# Redesigning a minibinder against TsaE

The target is the tRNA threonylcarbamoyladenosine biosynthesis protein TsaE from the Parcubacteria group.

Target sequence: MKYVSKSSQDTHQIAQDFLNTIQYHIGDSYVVALQGDLGSGKTAFTQEVGKILGVKENMHSPTFVIEKIYAIDFKNFKRLIHIDAYRLEKEQELLHLGWEEIIKEPENLIFLEWPENVSDIVPERARKIYFKFIDDTTREISFDEAQDKSYE

Starting minibinder: MSRREREDEELFRRLKERLFEFLGERIREERKRRKPGEQFIPESIFEVAGFLVNPDVRLSDLEDYSFASEEMRRVLDEFAPVKKRVVAQRRRR

The two are predicted to dock like this:
Amino acid sequence: MKYVSKSSQDTHQIAQDFLNTIQYHIGDSYVVALQGDLGSGKTAFTQEVGKILGVKENMHSPTFVIEKIYAIDFKNFKRLIHIDAYRLEKEQELLHLGWEEIIKEPENLIFLEWPENVSDIVPERARKIYFKFIDDTTREISFDEAQDKSYE
Amino acid sequence: MSRREREDEELFRRLKERLFEFLGERIREERKRRKPGEQFIPESIFEVAGFLVNPDVRLSDLEDYSFASEEMRRVLDEFAPVKKRVVAQRRRR
């Protein structure tokens, strides 16, 4: 699925379409890996996700704090966890911050920016969204349909 | 690079590694206090972690914590015994 966003309203609809594809998940957390360069729209997309899910504060990229946790009530999820790995140099840094524990919690919906900086510990089941800068008002957002997963 | 600069960079690297390990211990302790499936981690723990990965941070910033908010300072005060051991181990060679 490939989308073009020219406004926050477009990004909001794309975020709603993405959230509608999330199947009820039992077992481990739901991990969404956000790939794209600076300014490609990753944080704007996550802000629209937060709005749809009832997060009251503005969701800024947590680049300076790495991880932020928000209360939500969406399907089986009770927590939206926004992680920005931009400044991480090695997987051990994210592991120390409790990554292995948070990915085992079925009530966690996790949005991870810059997954390539921690690629060895991103689960294979992670849903991927790709962001591409086109011009000042235009972004390309793409994601595959939900895939078969080993989570029985 | 001078000997003093190499020693300071090594000390900074060791302190950073030990502080990350300490933050991990604090996170595990917080989780033990919580019900299964409930997750609450004080944001100050993540603020300290974010500071440590900031490329502008130097060893001197870890010596007096002038950058730290009151909440961050509470976390860093608990680290002080570990910091003293790391500094002492450097002197033993």

None of these binders was made or assayed, so every structure and effect on binding is a prediction.

## Round 1

The binder received p.Phe20Gly, p.Gly24Tyr, p.Gly50Leu and p.Phe51Gln. Its Phe20, in helix 1, had rested against the target's Glu93, His96 and Leu97, while the other positions only grazed the surface. The set was predicted to impair binding severely, and the variant could not be placed reliably. Losing the Phe20 ring probably removed important hydrophobic contact.

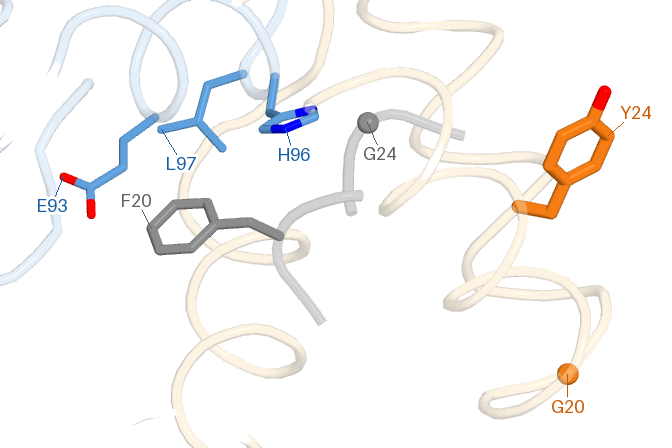
Binder mutations p.Phe20Gly and p.Gly24Tyr, overlaid on the earlier pose, with old side chains gray, new ones orange and target Glu93, His96 and Leu97 blue. Each close-up shows one of several predicted models, with close polar atoms joined by dashes; a bond that most other predictions lack is treated as absent in the text.

## Round 2

This round combined p.Phe20Leu, p.Arg31Glu, p.Phe46Tyr and p.Ala49Phe. Like Phe20, the binder's Phe46 and Ala49 in helix 2 touched target Leu97; Arg31 skimmed target Glu101. Binding was predicted to diminish sharply, with no dependable pose. Reshaping so much around one leucine may have spoiled the fit.

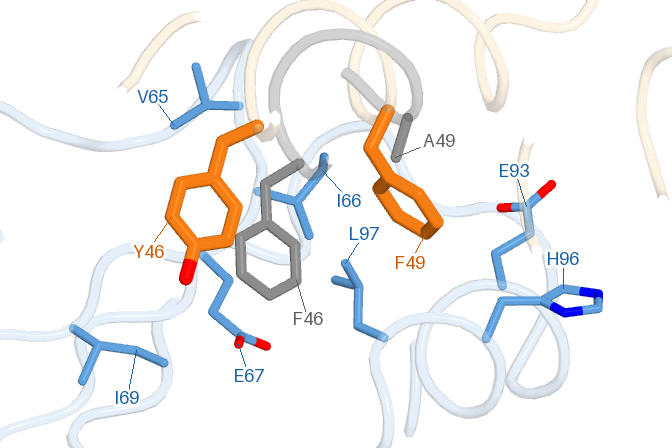
Mutations p.Phe46Tyr and p.Ala49Phe near target Glu67 and Leu97.

## Round 3

Helix 2 took p.Ile45Tyr, p.Phe46Tyr and p.Val53Ile. Ile45 had no lasting target contact, Phe46 met the target's Glu67 and Leu97, and Val53 its Ile66 and Arg87. These mutations were predicted to impair binding greatly, leaving the pose uncertain. Each added bulk, which a snug interface might not accommodate.

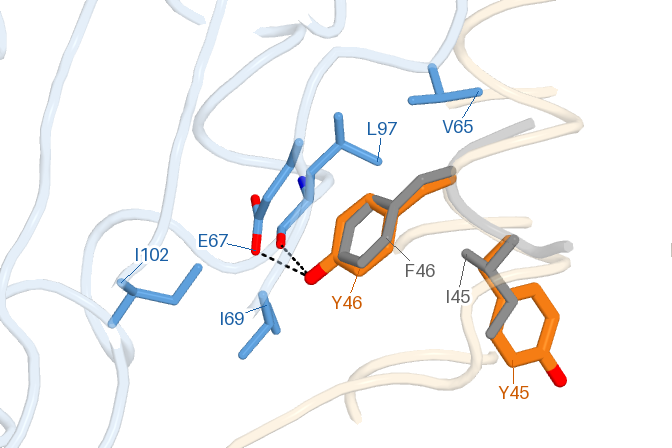
Mutations p.Phe46Tyr and p.Ile45Tyr near target Val65, Glu67 and Leu97.

## Round 4

Here p.Phe20Leu and p.Val53Ile joined p.Gln39Glu and p.Glu43Gln. The binder's loop residue Gln39 had leaned on target Arg79, and its Glu43 formed a salt bridge with target Lys68. The combination was predicted to diminish binding, and no reliable pose emerged. Glutamine cannot keep that charge pair, though the hydrophobic substitutions could equally have been responsible.

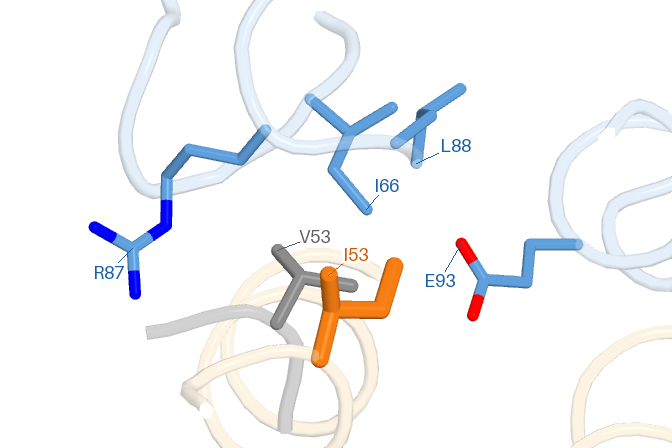
Mutation p.Val53Ile near target Ile66 and Arg87.

## Round 5

The mutations were p.Phe20Ile, p.Glu21Arg, p.Arg31Lys and p.Phe46Tyr. The binder's Glu21 had lain against target His96, beside the phenylalanines flanking target Leu97. Predicted binding was heavily impaired, and the binder's placement was unclear. Branched isoleucine probably could not reproduce the flat face of Phe20.

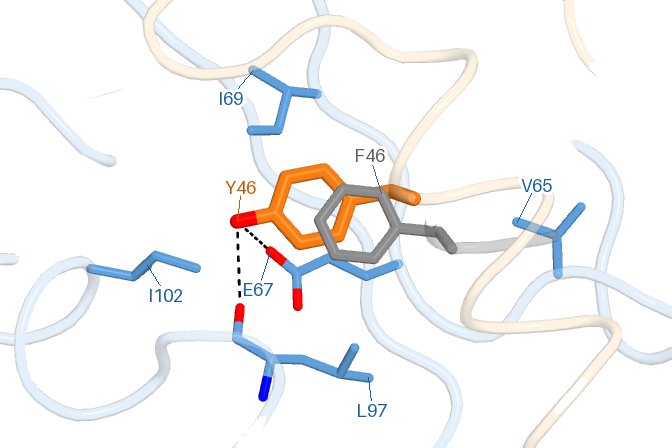
Mutation p.Phe46Tyr near target Glu67, Ile69 and Leu97.

## Round 6

This variant carried p.Ile27Phe, p.Phe46Val, p.Ala49Phe and p.Gly50Met. The binder's Ile27, Phe46 and Ala49 all touched target Leu97, and its Gly50 brushed target Phe64, Val65 and Ile66. The changes were predicted to impair binding and gave no trustworthy pose. Every new residue was hydrophobic, suggesting that shape mattered as well as greasiness.

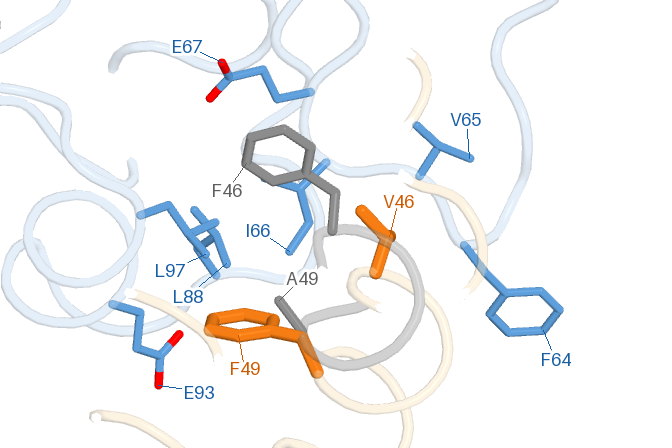
Mutations p.Ala49Phe and p.Phe46Val near target Ile66, Glu67 and Leu97.

## Round 7

Next came p.Arg31His, p.Ala49Tyr and p.Asn54Asp. Ala49 had sat against target Leu97, while Arg31 and Asn54 lightly touched target Glu101 and Arg87, respectively. Together they were predicted to diminish binding greatly, with no settled pose. A tyrosine may simply not fit where alanine's methyl group did.

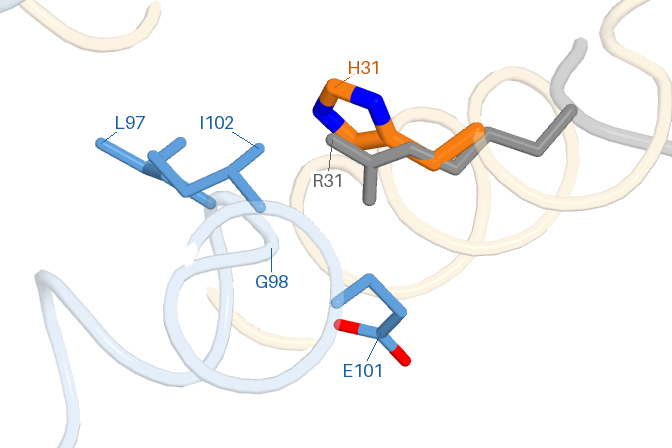
Mutation p.Arg31His, overlaid on the earlier pose, near target Gly98, Glu101 and Ile102.

## Round 8

The binder received p.Lys35Arg in a loop, with p.Met72Asp and p.Pro81Glu in helix 3. None of the old residues touched the target consistently. The trio was predicted to boost binding greatly and became the baseline.

The new side chains also stayed off the target, although the binder's Gln39 gained contact with target Ile69. The contacts do not explain so large a gain. Proline disrupts helical hydrogen bonding, so replacing it may have steadied the fold, but that mutation was never tried alone.

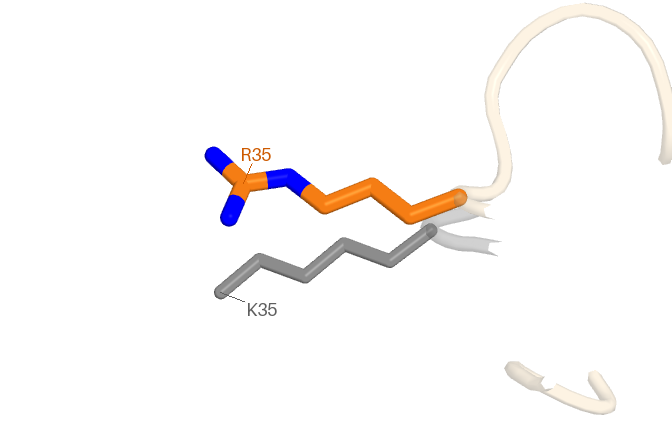
Mutation p.Lys35Arg, with no target residue near enough to draw.

## Round 9

The new baseline took p.Phe20His, p.Leu23Phe, p.Glu43Gln and p.Phe51Trp. Its Phe20 and Leu23 both touched target Leu97, Glu43 paired with target Lys68, and Phe51 grazed target Phe64. This set was predicted to impair binding severely, and the pose became unreliable. Histidine kept a ring at position 20, but perhaps too polar a ring beside leucine.

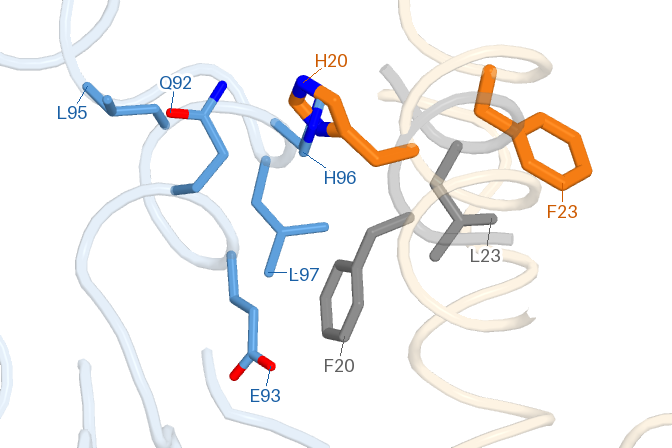
Mutations p.Phe20His and p.Leu23Phe, overlaid on the earlier pose, near target Glu93, His96 and Leu97.

## Round 10

This round introduced p.Ile27Val, p.Arg31Leu, p.Gln39Glu and p.Glu47Arg. In the baseline, Ile27 met the target's Leu97, Arg31 its Glu101, and Gln39 its Ile69 and Arg79, while Glu47 only brushed its Val65. The mutations were predicted to improve binding, and all were carried forward.

The binder's Val27 and Leu31 kept their partners, and Arg47 settled against target Val65, plausibly through its long aliphatic stem. Binder Glu39 lost steady contact, but neighboring Phe40 now lay against target Ile69, Arg79 and Ile102. Engaging that ring may have supplied the gain, though no single mutation could be credited.

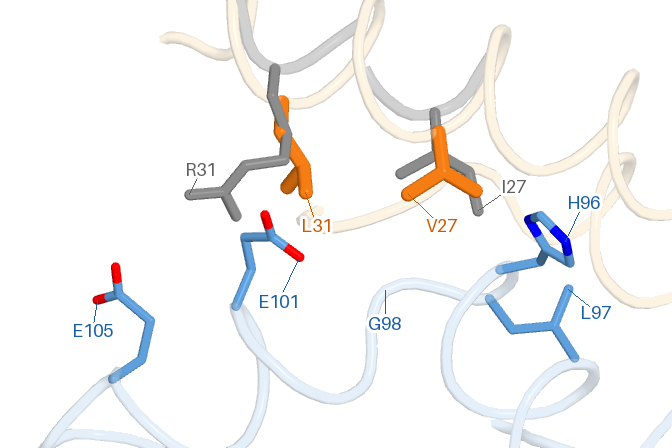
Mutations p.Ile27Val and p.Arg31Leu near target Leu97, Gly98 and Glu101.

## Round 11

The updated baseline received p.Phe20Met, p.Ala49Ile and p.Pro55Lys. Phe20 and Ala49 had bordered target Leu97, and the loop residue Pro55 rested on target Arg87. Binding was predicted to diminish steeply, without a credible pose. Flexible methionine may have been a poor substitute for the ring, and lysine would have brought positive charge toward that arginine.

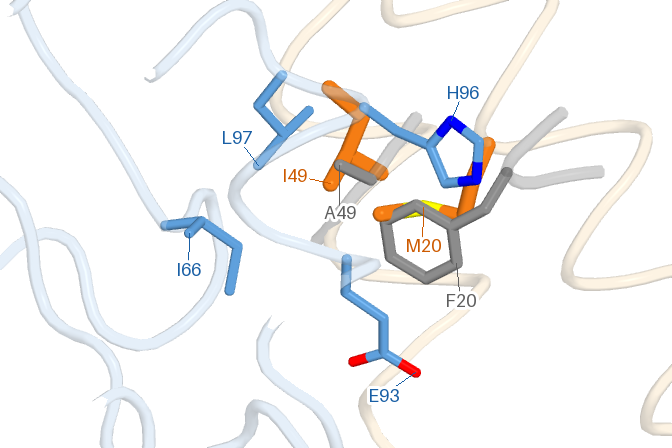
Mutations p.Phe20Met and p.Ala49Ile near target Ile66, His96 and Leu97.

## Round 12

The mutations were p.Lys16Arg, p.Glu17Trp and p.Phe40Asp. Lys16 had formed salt bridges with target Glu89 and Glu93, and Glu17 with target Lys90; Phe40 covered target Ile69, Arg79, Ile102 and Glu105. The variant was predicted to impair binding.

The binder's Arg16 kept the bridges and added a hydrogen bond to the backbone of target Arg87. Trp17 traded its charge pair for packing against target Lys90, Gln92 and His96, while Asp40 disengaged. The additions apparently did not make up for the losses.

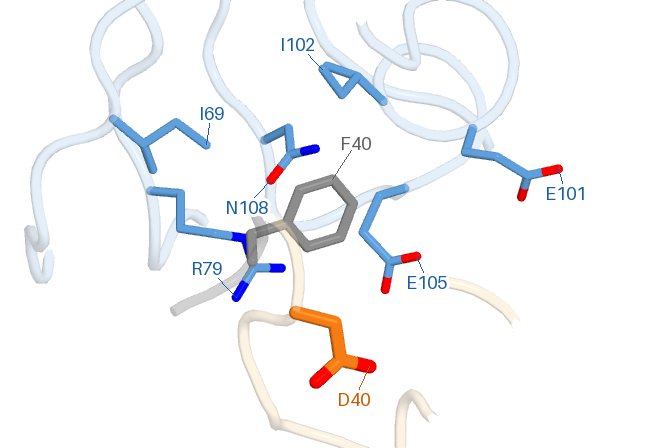
Mutation p.Phe40Asp near target Ile69, Arg79, Ile102 and Glu105.

## Round 13

This round paired p.Phe20Thr with p.Leu23Tyr and p.Gly50Tyr. Phe20 and Leu23 had contacted target Leu97, and Gly50 lay close to the target's loop from Phe64 to Ile66. They were predicted to diminish binding drastically, and placement was uncertain. As with leucine and methionine earlier, a large side chain at position 50 may have crowded that loop.

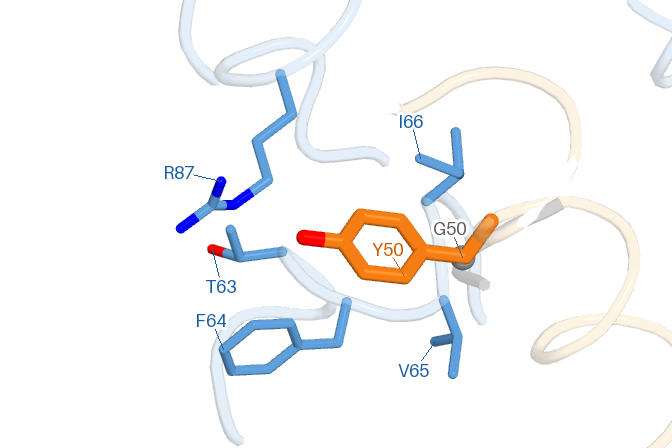
Mutation p.Gly50Tyr near target Phe64, Val65 and Ile66.

## Round 14

Here the binder took p.Phe20Leu, p.Gly24Leu, p.Arg47Thr and p.Asn54Trp. Phe20 and Gly24 had faced target His96, Arg47 leaned on target Val65, and Asn54 skimmed target Thr63, Phe64 and Arg87. The prediction was for greatly impaired binding, with no firm pose. Added bulk at the lightly touching positions probably could not offset the missing ring and may have clashed.

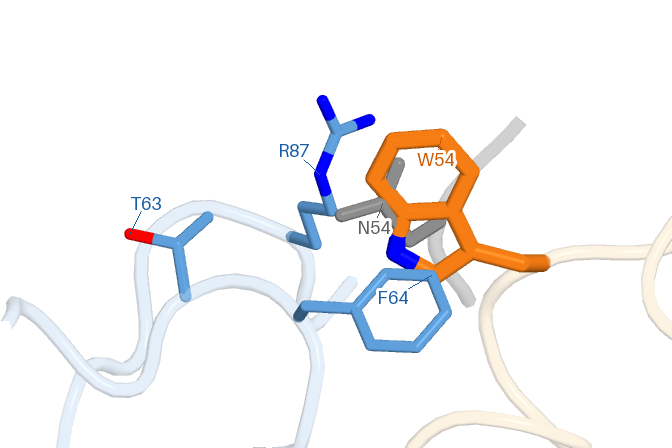
Mutation p.Asn54Trp near target Thr63, Phe64 and Arg87.

## Round 15

The reversions p.Leu31Arg and p.Arg47Glu came with p.Phe40Pro and p.Lys84Glu. Leu31 had touched target Glu101, Arg47 target Val65, and Phe40 the patch around target Ile69; Lys84 had no steady partner. The set was predicted to diminish binding.

The binder's Arg31 still reached target Glu101, but Glu47 only grazed the valine, Pro40 lost hold, and Ile41 left target Ile102. Loosening of this binder loop was a likely cost.

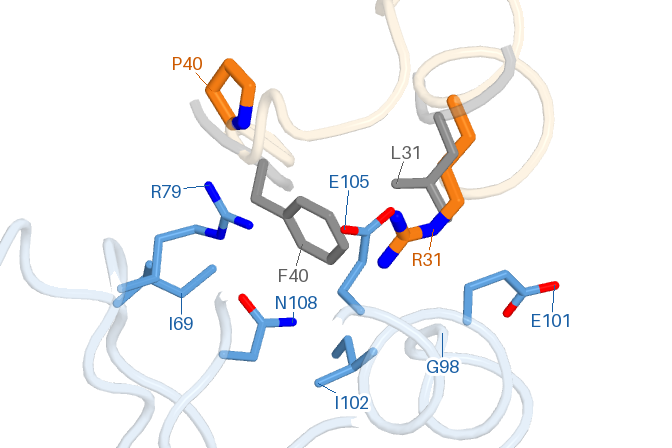
Mutations p.Phe40Pro and p.Leu31Arg near target Ile69, Arg79, Glu101 and Ile102.

## Round 16

This variant combined p.Leu23Phe, p.Leu31Phe, p.Phe40Leu and p.Phe46Ser. Leu23 had met target Leu97, Leu31 target Glu101, and Phe40 the target's Ile69 patch, while Phe46 spanned target Val65, Glu67, Ile69 and Leu97. It was predicted to impair binding severely.

The binder's Ser46 hydrogen-bonded to the backbone of target Glu67, Phe31 added target Gly98, and Leu40 kept only target Arg79. Binder positions 20, 23 and 46 all lost target Leu97, which probably outweighed the new contacts.

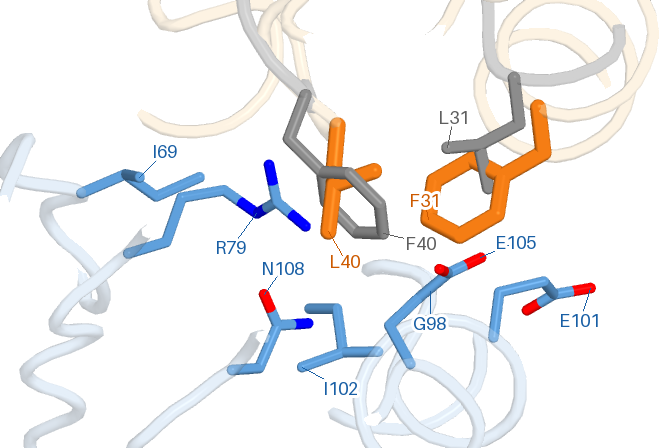
Mutations p.Phe40Leu and p.Leu31Phe near target Arg79, Gly98 and Glu101.

## Round 17

The changes were p.Leu31Arg, p.Lys32Arg, p.Pro36Gly and p.Phe40Leu. Of the old residues, only Leu31, beside target Glu101, and Phe40, over the target's Ile69 patch, made steady contact. Predicted binding diminished.

The binder's Arg31 retained its partner and Leu40 reached target Ile69 and Arg79, but neither Leu40 nor Ile41 held target Ile102. Leucine seemed too small to span the patch, and glycine may have loosened the loop.

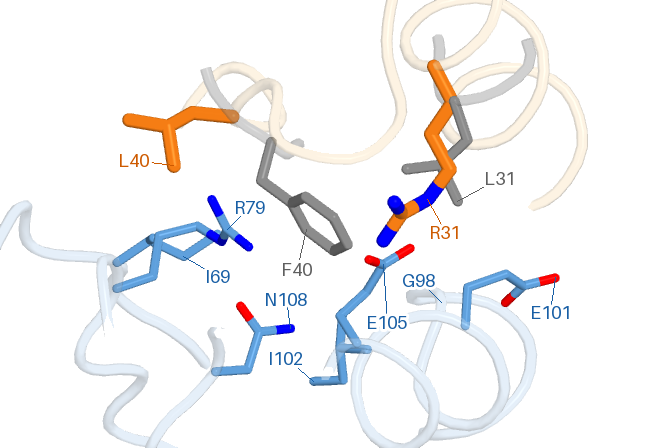
Mutations p.Phe40Leu and p.Leu31Arg near target Ile69, Arg79, Glu101 and Ile102.

## Round 18

The binder received p.Val27Ala, p.Phe40Thr and p.Phe46Tyr. Val27 and Phe46 had touched target Leu97, and both phenylalanines reached target Ile69. These mutations were predicted to impair binding greatly.

The binder's Tyr46 hydrogen-bonded to target Glu67 but lost target Ile69, which Thr40 only brushed. Binder Ala27 and Leu23 came away from target Leu97, and Ile41 from target Ile102. New hydrogen bonds, including one from the binder's Gly37 backbone to target Arg79, apparently could not replace that packing.

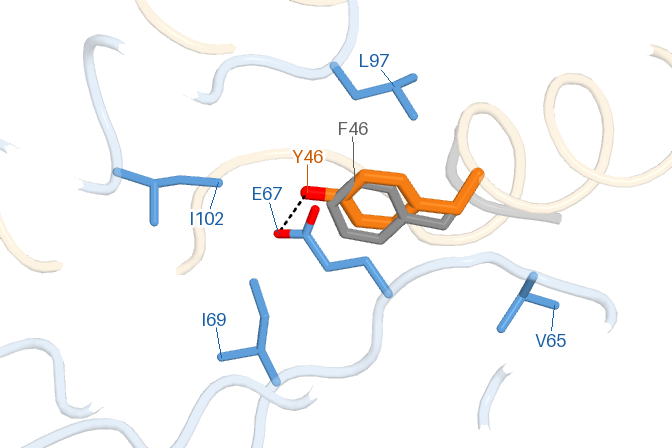
Mutation p.Phe46Tyr near target Val65, Glu67, Ile69 and Leu97.

## What the predictions favor

The best design came from round 10 and was predicted to bind far better than the start. It carried p.Ile27Val, p.Arg31Leu, p.Lys35Arg, p.Gln39Glu, p.Glu47Arg, p.Met72Asp and p.Pro81Glu.

Final sequence: MSRREREDEELFRRLKERLFEFLGERVREELKRRRPGEEFIPESIFRVAGFLVNPDVRLSDLEDYSFASEEDRRVLDEFAEVKKRVVAQRRRR

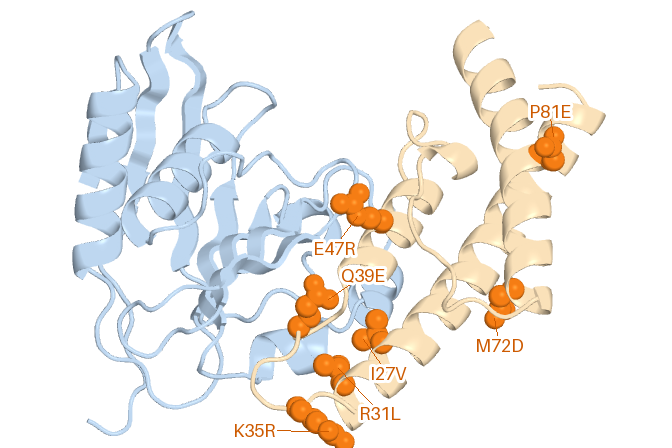
The final complex, with the target pale blue, the binder pale orange and side chains that differ from the start as orange spheres.

The predictions favored a close hydrophobic fit around target Leu97, built from the binder's Phe20 and Phe46, aliphatic Leu23 and Val27, and small Ala49. They also favored binder Phe40 across target Ile69, Arg79 and Ile102, supported by Ile41. At the edges, the binder's Arg47 lay along target Val65, and its Val53 and Pro55 against target Arg87. Complementary charges paired binder Lys16 with target Glu89 and Glu93, and binder Glu17 with target Lys90, although binder Arg34 remained near the like-charged target Arg79.

Because mutations always came in groups, individual preferences remained inferences. The patterns argued against replacing the binder's Phe20, Phe40 or Phe46, enlarging its Gly24, Ala49 or Gly50, or trading hydrophobic packing for an extra hydrogen bond.